Scientist: One tyrosine stands out on this target: a broad aromatic ring on a helix that otherwise offers mostly glycines, acids and small greasy side chains. The protein is diphthine synthase (DPH5) from Nitrososphaerota, or perhaps one domain of it. I want to know what a small helical binder needs in order to sit there. The two chains are these.

Target sequence: MHFTESDAINVLTKCLDKPSDNSSKIKNISVQMIEKYVPMVRKALEDIRPLYNDSKEFQEVFENAELYINDAENFLKQGKDETAVLSIGYADGLVDALRIAKGIDPKM

Starting binder: MSAAELEAAFNAQRLAALLLAGKLKLTKKEKEYIKKNSRFFREYFEELGQEKAFEELMKAVEENS

Colleague: That tyrosine is Y90. On the same helix, D92 and D96 supply negative charge, G89 and G93 leave room for close approach, and V85, I88 and A97 are greasy. The binder lays its first helix along this surface. One caution: the complexes are predicted structures, and each verdict on binding comes from scores of those modelled interfaces, not from an experiment. Every mutation we discuss is in the binder.

Scientist: Start near the tyrosine. Binder L20, on the first helix, packs against target Y90. Hypothetically, would L to M at position 20 make this binder worse at binding the target or better?

Colleague: Worse, by prediction. M20 hardly reaches Y90, the modelled pose shifts, and binder R14 loses its contact with target G93. Both side chains are greasy, so the likelier cause is lost contact with the ring, not a change in polarity. The baseline stays.

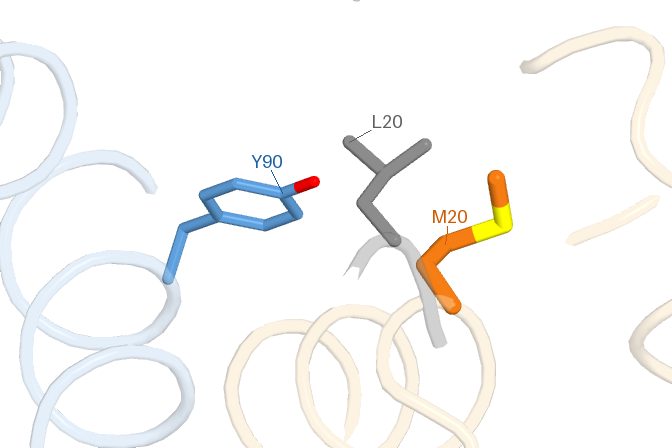
Close-up of L20M, with the old side chain in gray, the new one in orange and target residue Y90 in blue. These views use one predicted model apiece and draw its polar contacts as dashes; only those that persist from model to model count as bonds in the text.

Scientist: Next, three mutations together: M to Q at position 1, A to H at position 17 and L to F at position 18. M1 touches target E82; A17 touches Y90, G93 and L94; L18 lies on G93, D96 and A97. Does this triple variant improve binding to the target?

Colleague: No, it makes predicted binding much worse. The model no longer settles on a trustworthy pose, so there are no new contacts to read. Two of the changes put larger rings against a surface with glycines in it, which may crowd the helices, but the three can't be separated. The baseline is unchanged.

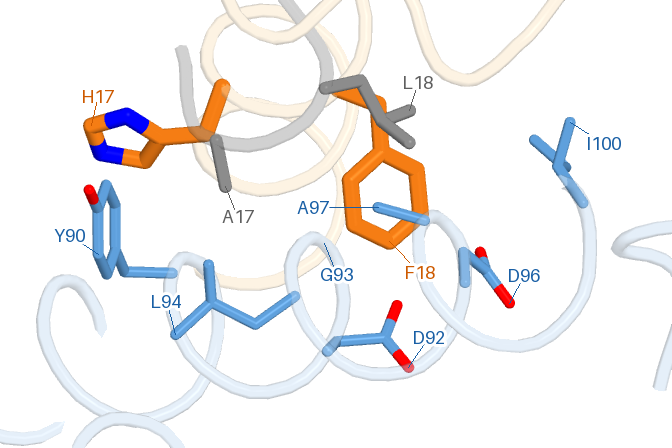
Close-up of L18F and A17H, laid onto the earlier design's pose, near target residues Y90, G93, D96 and A97.

Scientist: S2 sits in the loop before the first helix and only grazes target I26. Is the S to W variant at position 2 predicted to bind the target less well than the baseline?

Colleague: Yes, the model predicts far weaker binding. Again no reliable pose emerges. Tryptophan is much bulkier than serine, and this spot may simply lack space for it. The baseline holds.

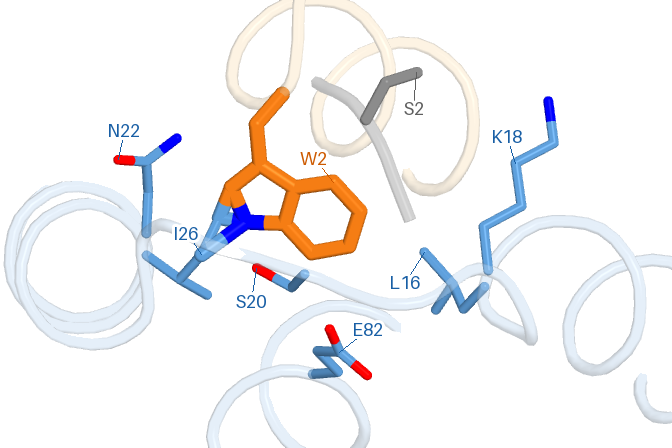
Close-up of S2W, with target residues including I26, N22 and E82.

Scientist: Binder E5 is on the first helix but has no lasting contact with the target. For binding to the target, is the E to W variant at position 5 an upgrade or a downgrade?

Colleague: A downgrade, as predicted. W5 does find partners, target P19 and E82, and R14 adds contacts with F3 and G89 while L15 gains A8. But the pose shifts and M1 lets go of E82. My inference is that the large ring buys its contacts by disturbing an arrangement that already worked. We keep the baseline.

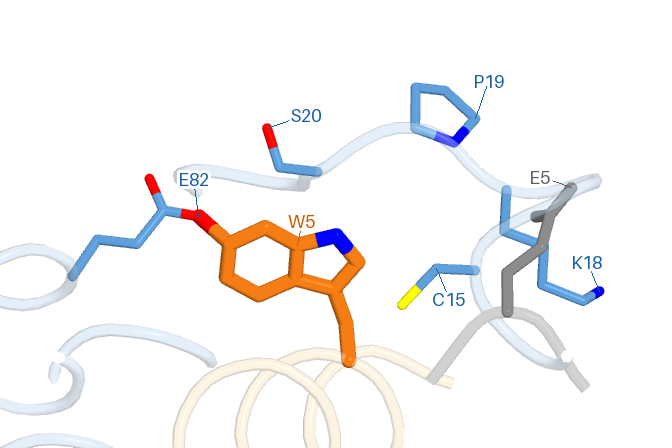
Close-up of E5W, with the old binder laid onto the new pose, near target residues P19 and E82.

Scientist: Binder R14 forms salt bridges with target D92 and D96 and also lies against G93. Hypothetically, would R to V at position 14 make binding worse or better?

Colleague: Worse, and by a wide margin in the prediction. The model loses confidence in any pose. Valine carries no charge, so it can't answer the two aspartates, and that is the probable reason. The baseline stands.

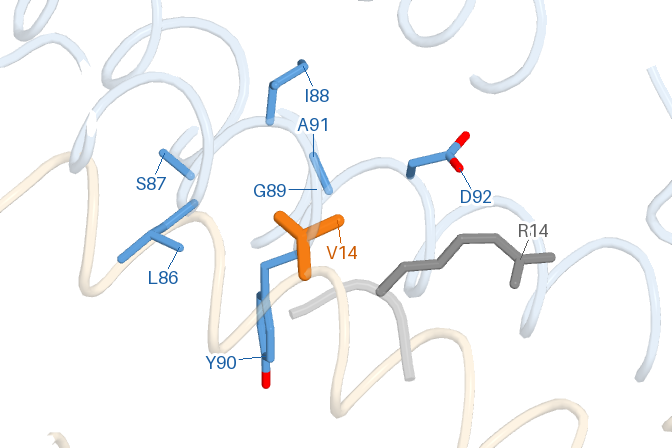
Close-up of R14V, laid onto the earlier design's pose, near target residues G89, Y90 and D92.

Scientist: A3, at the start of the first helix, touches target I29. Does A to Y at position 3 improve binding to the target?

Colleague: No, it makes modelled binding worse. Y3 still touches I29, so the contacts don't explain the loss. The extra bulk may fit poorly here, but that is a guess. No change to the baseline.

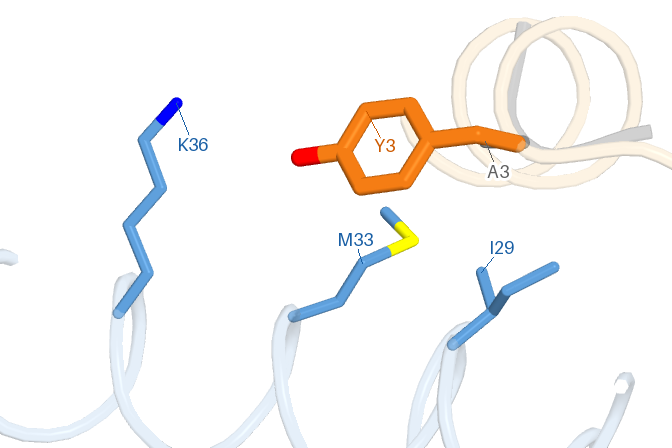
Close-up of A3Y, with the old binder laid onto the new pose, near target residues I29, M33 and K36.

Scientist: Back to M1 in the loop, which touches target E82. Is the M to R variant at position 1 predicted to bind less well than the baseline?

Colleague: Yes, weaker binding is predicted, although the local chemistry looks attractive. R1 makes a salt bridge with E82 and reaches I26. Yet the pose shifts: F10 loses target V85, R14 loses G93, and binder E30 ends up near the target's own E5, negative beside negative. The new salt bridge probably doesn't repay those losses. The baseline remains.

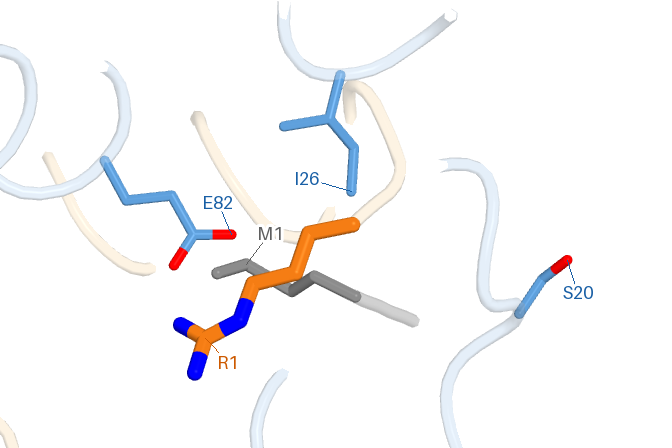
Close-up of M1R, with the old binder laid onto the new pose, near target residues S20, I26 and E82.

Scientist: L18 alone this time. It lies on target G93, D96 and A97. For binding to the target, is the L to E variant at position 18 an upgrade or a downgrade?

Colleague: A downgrade in the prediction, with no dependable pose. Glutamate would bring a negative charge close to D96, which is also negative, so repulsion is a reasonable suspicion. The baseline stays put.

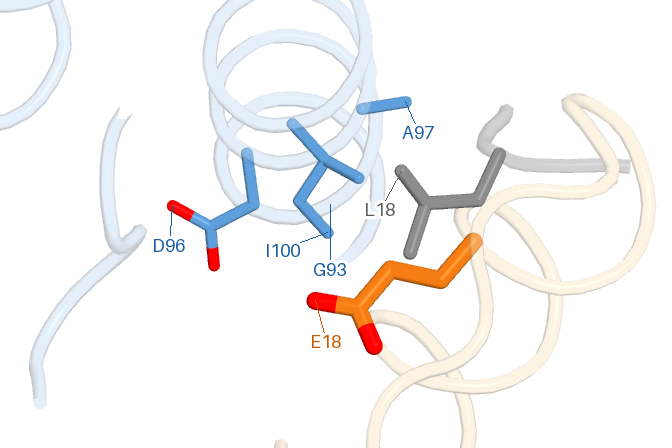
Close-up of L18E, near target residues G93, D96, A97 and I100.

Scientist: A21, near the end of the first helix, only brushes target A97. Hypothetically, would A to V at position 21 make binding worse or better?

Colleague: Better, according to the model. V21 now packs against F58, V61 and A97, while L6 trades I29 for E82. A slightly larger greasy side chain plausibly fills a greasy spot that alanine leaves partly empty. This variant becomes the baseline.

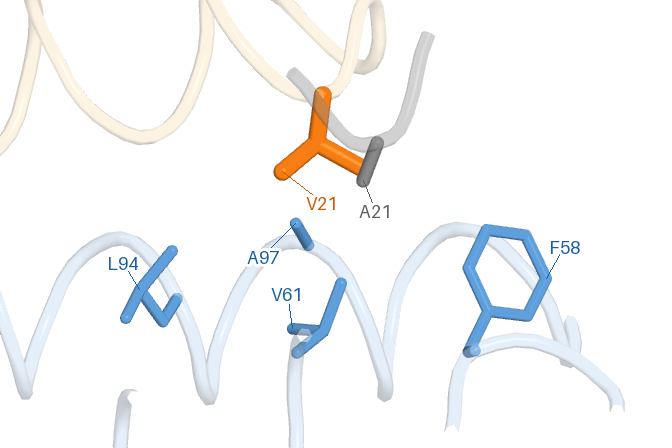
Close-up of A21V, near target residues F58, V61, L94 and A97.

Scientist: On that new baseline, three more together: F to N at position 10, Q to Y at position 13 and L to A at position 20. F10 covers target M33, Y37, V85, I88, G89 and D92; Q13 touches F3, L86, G89 and Y90; L20 now touches the target's M1. Does this variant improve binding?

Colleague: No, predicted binding is much worse, and no convincing pose comes back. Replacing F10 with a small polar residue gives up a large greasy surface, which could well matter, but nothing here isolates it from the other two. The baseline is kept.

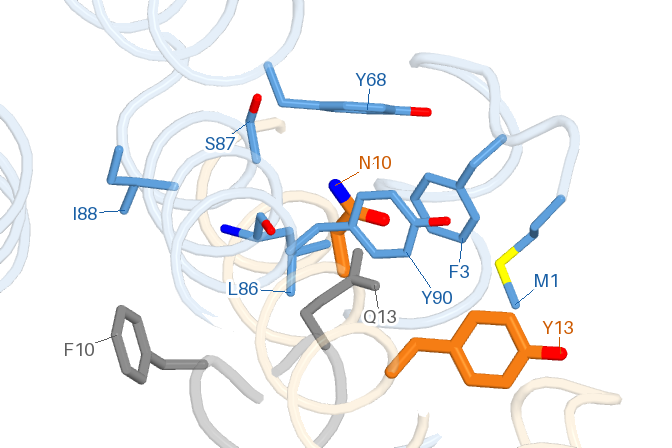
Close-up of F10N and Q13Y, laid onto the earlier design's pose, near target residues F3, L86, I88 and Y90.

Scientist: L15 is on the first helix with no steady target contact. Is the L to P variant at position 15 predicted to bind less well than the baseline?

Colleague: Yes, far weaker binding is predicted, with the pose no longer reliable. Proline disrupts helices, and this helix carries most of the interface, so the damage is probably to the binder's shape. The baseline doesn't move.

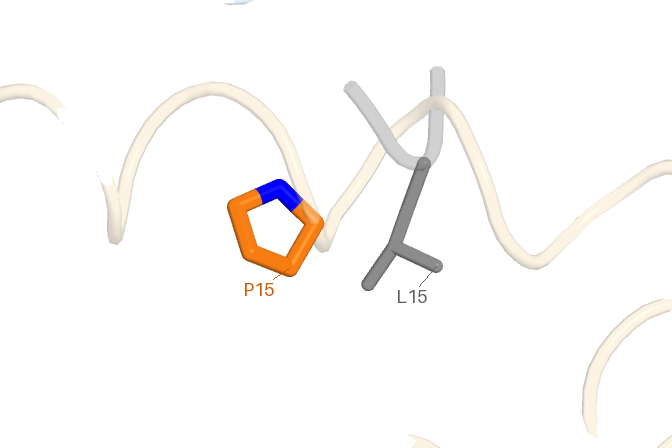
Close-up of L15P, laid onto the earlier design's pose, with no target residue close enough to be drawn.

Scientist: Position 18 again, where L18 still touches target G93, D96 and A97. Is the L to K variant an upgrade or a downgrade?

Colleague: An upgrade, by prediction. K18 stays against G93 and D96 and adds a salt bridge with D96, though it gives up A97. Elsewhere R14 gains a packing contact with D92, and T27 reaches P106 and M108. A positive charge suits this acidic spot, in keeping with the poor showing of glutamate. K18 joins V21 in the baseline.

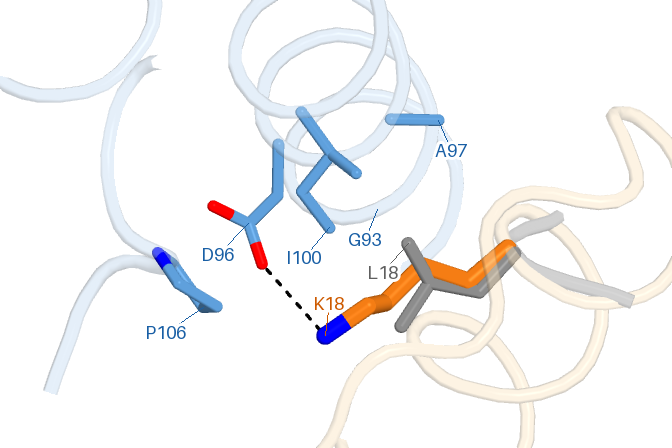
Close-up of L18K, near target residues G93, D96, A97 and I100.

Scientist: Binder E30, on the second helix, touches target M108 but also sits near D96, like charge to like. Hypothetically, would E to F at position 30 make binding worse or better?

Colleague: Worse, the model predicts. F30 keeps no lasting contact, and other contacts go too: M1 with target L12, E5 with L16, K23 with F58. Removing the awkward charge may help locally, but it doesn't seem to cover those losses. The baseline is as before.

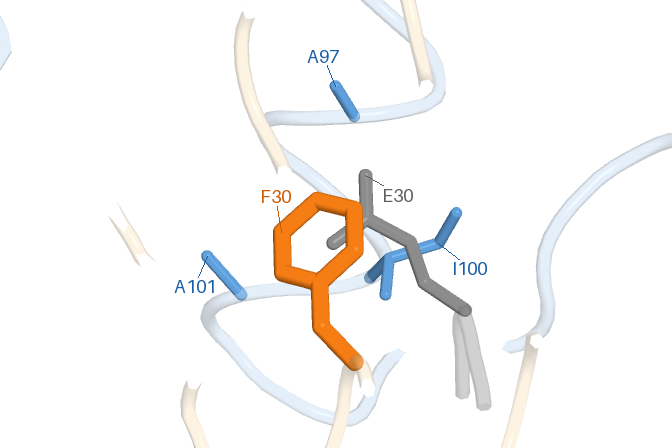
Close-up of E30F, with the old binder laid onto the new pose, near target residues A97, I100 and A101.

Scientist: A16, on the first helix, touches target F3. Does A to I at position 16 improve binding to the target?

Colleague: Yes, in the prediction, though the contacts don't say why. I16 only skims Y90, and contacts disappear elsewhere: M1 with L12, A3 with I29, E5 with L16. I would take the result without building a story on it. I16 enters the baseline.

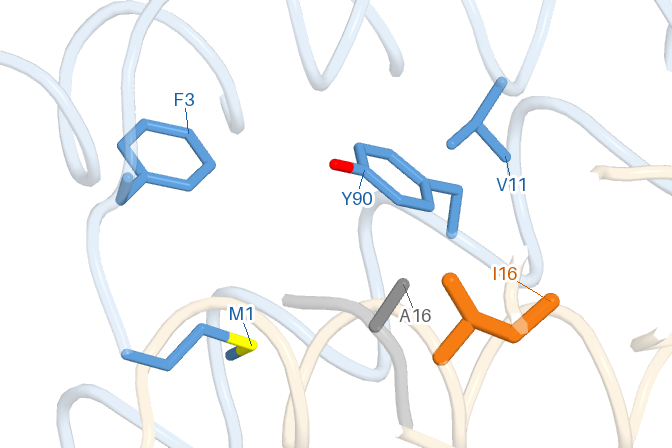
Close-up of A16I, near target residues M1, F3, V11 and Y90.

Scientist: Three together again: A to N at position 3, Q to E at position 13 and L to K at position 48. A3 now barely meets target I26 and I29, Q13 lies on L86 and Y90, and L48, on the second helix, just grazes V11. Is this variant predicted to bind less well than the baseline?

Colleague: No; better binding is predicted. N3 packs on I29, E13 keeps L86 and Y90, and K48 has no steady contact. The pose shifts, and the contacts don't show which mutation matters. All three are carried into the baseline as a set.

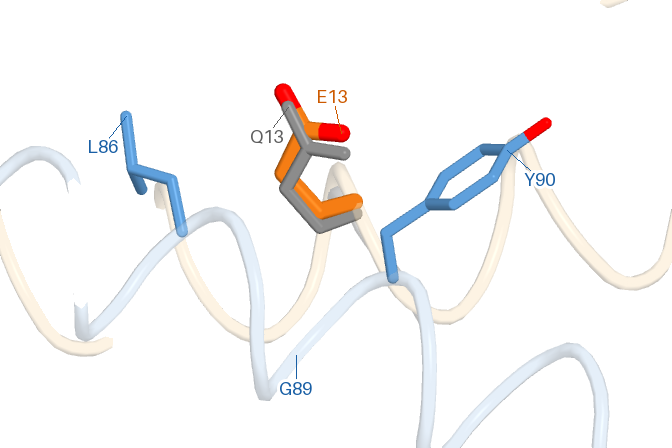
Close-up of Q13E, with the old binder laid onto the new pose, near target residues L86, G89 and Y90.

Scientist: From there, E to D at position 13, K to M at position 36 and E to R at position 43. E13 touches target L86 and Y90, K36 barely meets S6 and D7, and E43 touches nothing steadily. Is this an upgrade or a downgrade?

Colleague: Neither; a sideways move, as predicted. D13 keeps Y90 but drops L86, and neither M36 nor R43 makes a lasting contact. Aspartate keeps the negative charge on a shorter side chain, which may be why so little changes. The baseline stays as it is.

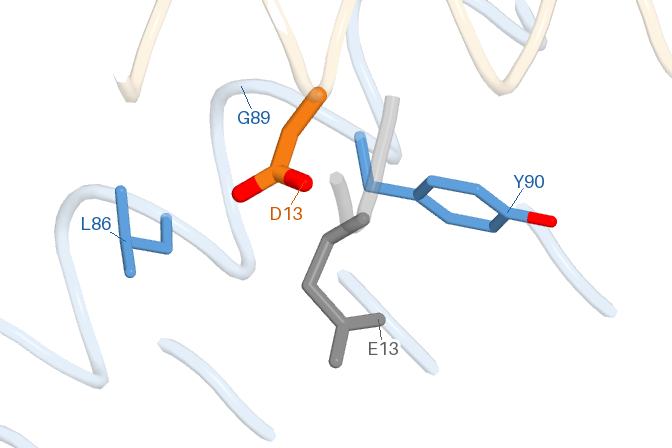
Close-up of E13D, near target residues L86, G89 and Y90.

Scientist: Now L to M at position 6, R to K at position 14 and F to Y at position 40. L6 packs on target S30, E82 and V85; R14 lies on G89, D92 and G93 with salt bridges to D92 and D96; F40 has no steady contact. Hypothetically, would this make binding worse or better?

Colleague: Neither better nor worse, on the computed result. K14 keeps both salt bridges but loses G89, M6 swaps S30 for I29, and Y40 stays out of contact. The pose shifts, with E7 gaining M33 and F10 gaining D92. Lysine is positive like arginine, which fits the steady outcome. The baseline is retained.

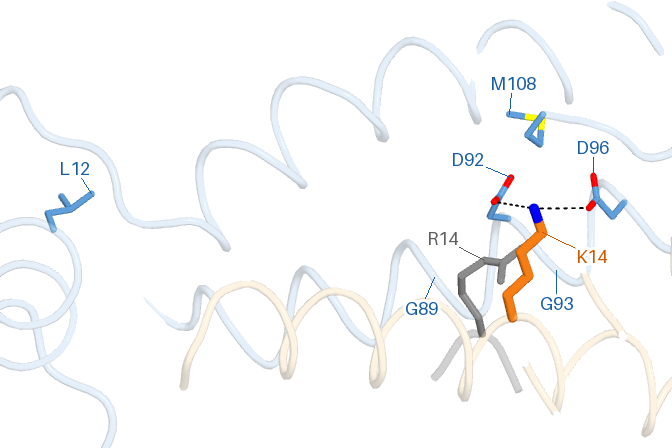
Close-up of R14K, near target residues G89, D92, G93 and D96.

Scientist: K29, on the second helix, has no steady target contact. Does K to E at position 29 improve binding?

Colleague: No, it's roughly neutral in the prediction. E29 makes no lasting contact either, so even a reversed charge seems to matter little at this spot. The baseline carries on unchanged.

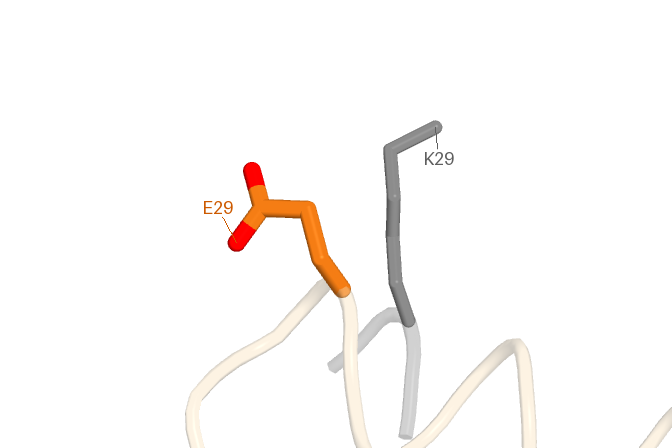
Close-up of K29E, with no target residue close enough to be drawn.

Scientist: Then E to Q at position 5, E to T at position 13 and V to I at position 21. E5 has no steady contact, E13 touches target L86 and Y90, and V21 packs on F58, V61 and A97. Is this variant predicted to bind less well than the baseline?

Colleague: Yes, much weaker binding is predicted, and the contacts don't fully explain it. T13's side chain hydrogen-bonds to the backbone of L86, I21 adds L94, and Y44 hydrogen-bonds to E82. Against that, the pose shifts, R14 loses G89, and E30 sits near D96 with like charge. Which mutation is to blame stays open. The baseline is not replaced.

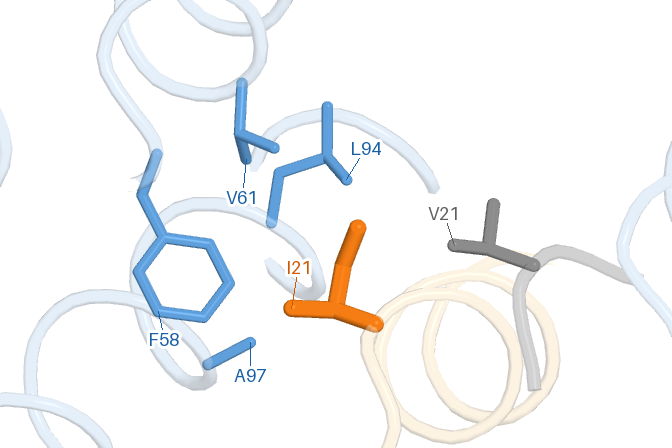
Close-up of V21I, with the old binder laid onto the new pose, near target residues F58, V61, L94 and A97.

Scientist: So which design is the overall best?

Colleague: The one with N3, E13, I16, K18, V21 and K48. It is predicted to bind far better than the starting design, with a confident modelled interface, though whether it really binds is unknown.

Final binder: MSNAELEAAFNAERLIAKLLVGKLKLTKKEKEYIKKNSRFFREYFEEKGQEKAFEELMKAVEENS

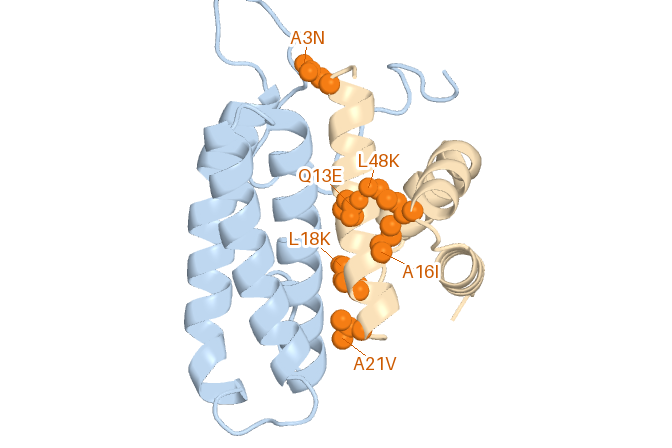
The whole final complex, with the target in pale blue, the binder in pale orange and the side chains that differ from the start as orange spheres.

Scientist: What does this target want from a binder, then?

Colleague: The predictions favor a first helix that matches the target's charges and greasy patches in turn. Position 14 needs a positive side chain for D92 and D96: valine fares badly, while lysine holds level in a combined variant. Position 18 also favors positive charge beside D96, with lysine ahead of leucine and glutamate behind it.

The greasy contacts matter too. F10 covers M33, Y37, V85, I88 and G89, and its only replacement does poorly in company, so keeping the aromatic is sensible but not shown to be essential. Valine at position 21 beats alanine against F58, V61 and A97; isoleucine there remains unresolved. Leucine beats methionine at position 20, and small A17 fits beside Y90 and G93. At position 13, glutamate sits well on L86 and Y90, though its own share of the gain is unknown.

At the edge, methionine at position 1 is favored over arginine, even with E82 nearby, and position 3 does poorly with tyrosine. The predictions also advise against tryptophan at positions 2 and 5, proline at position 15 and phenylalanine at position 30. Above all, a new contact isn't automatically a gain: several variants add one and still lose ground when the pose shifts.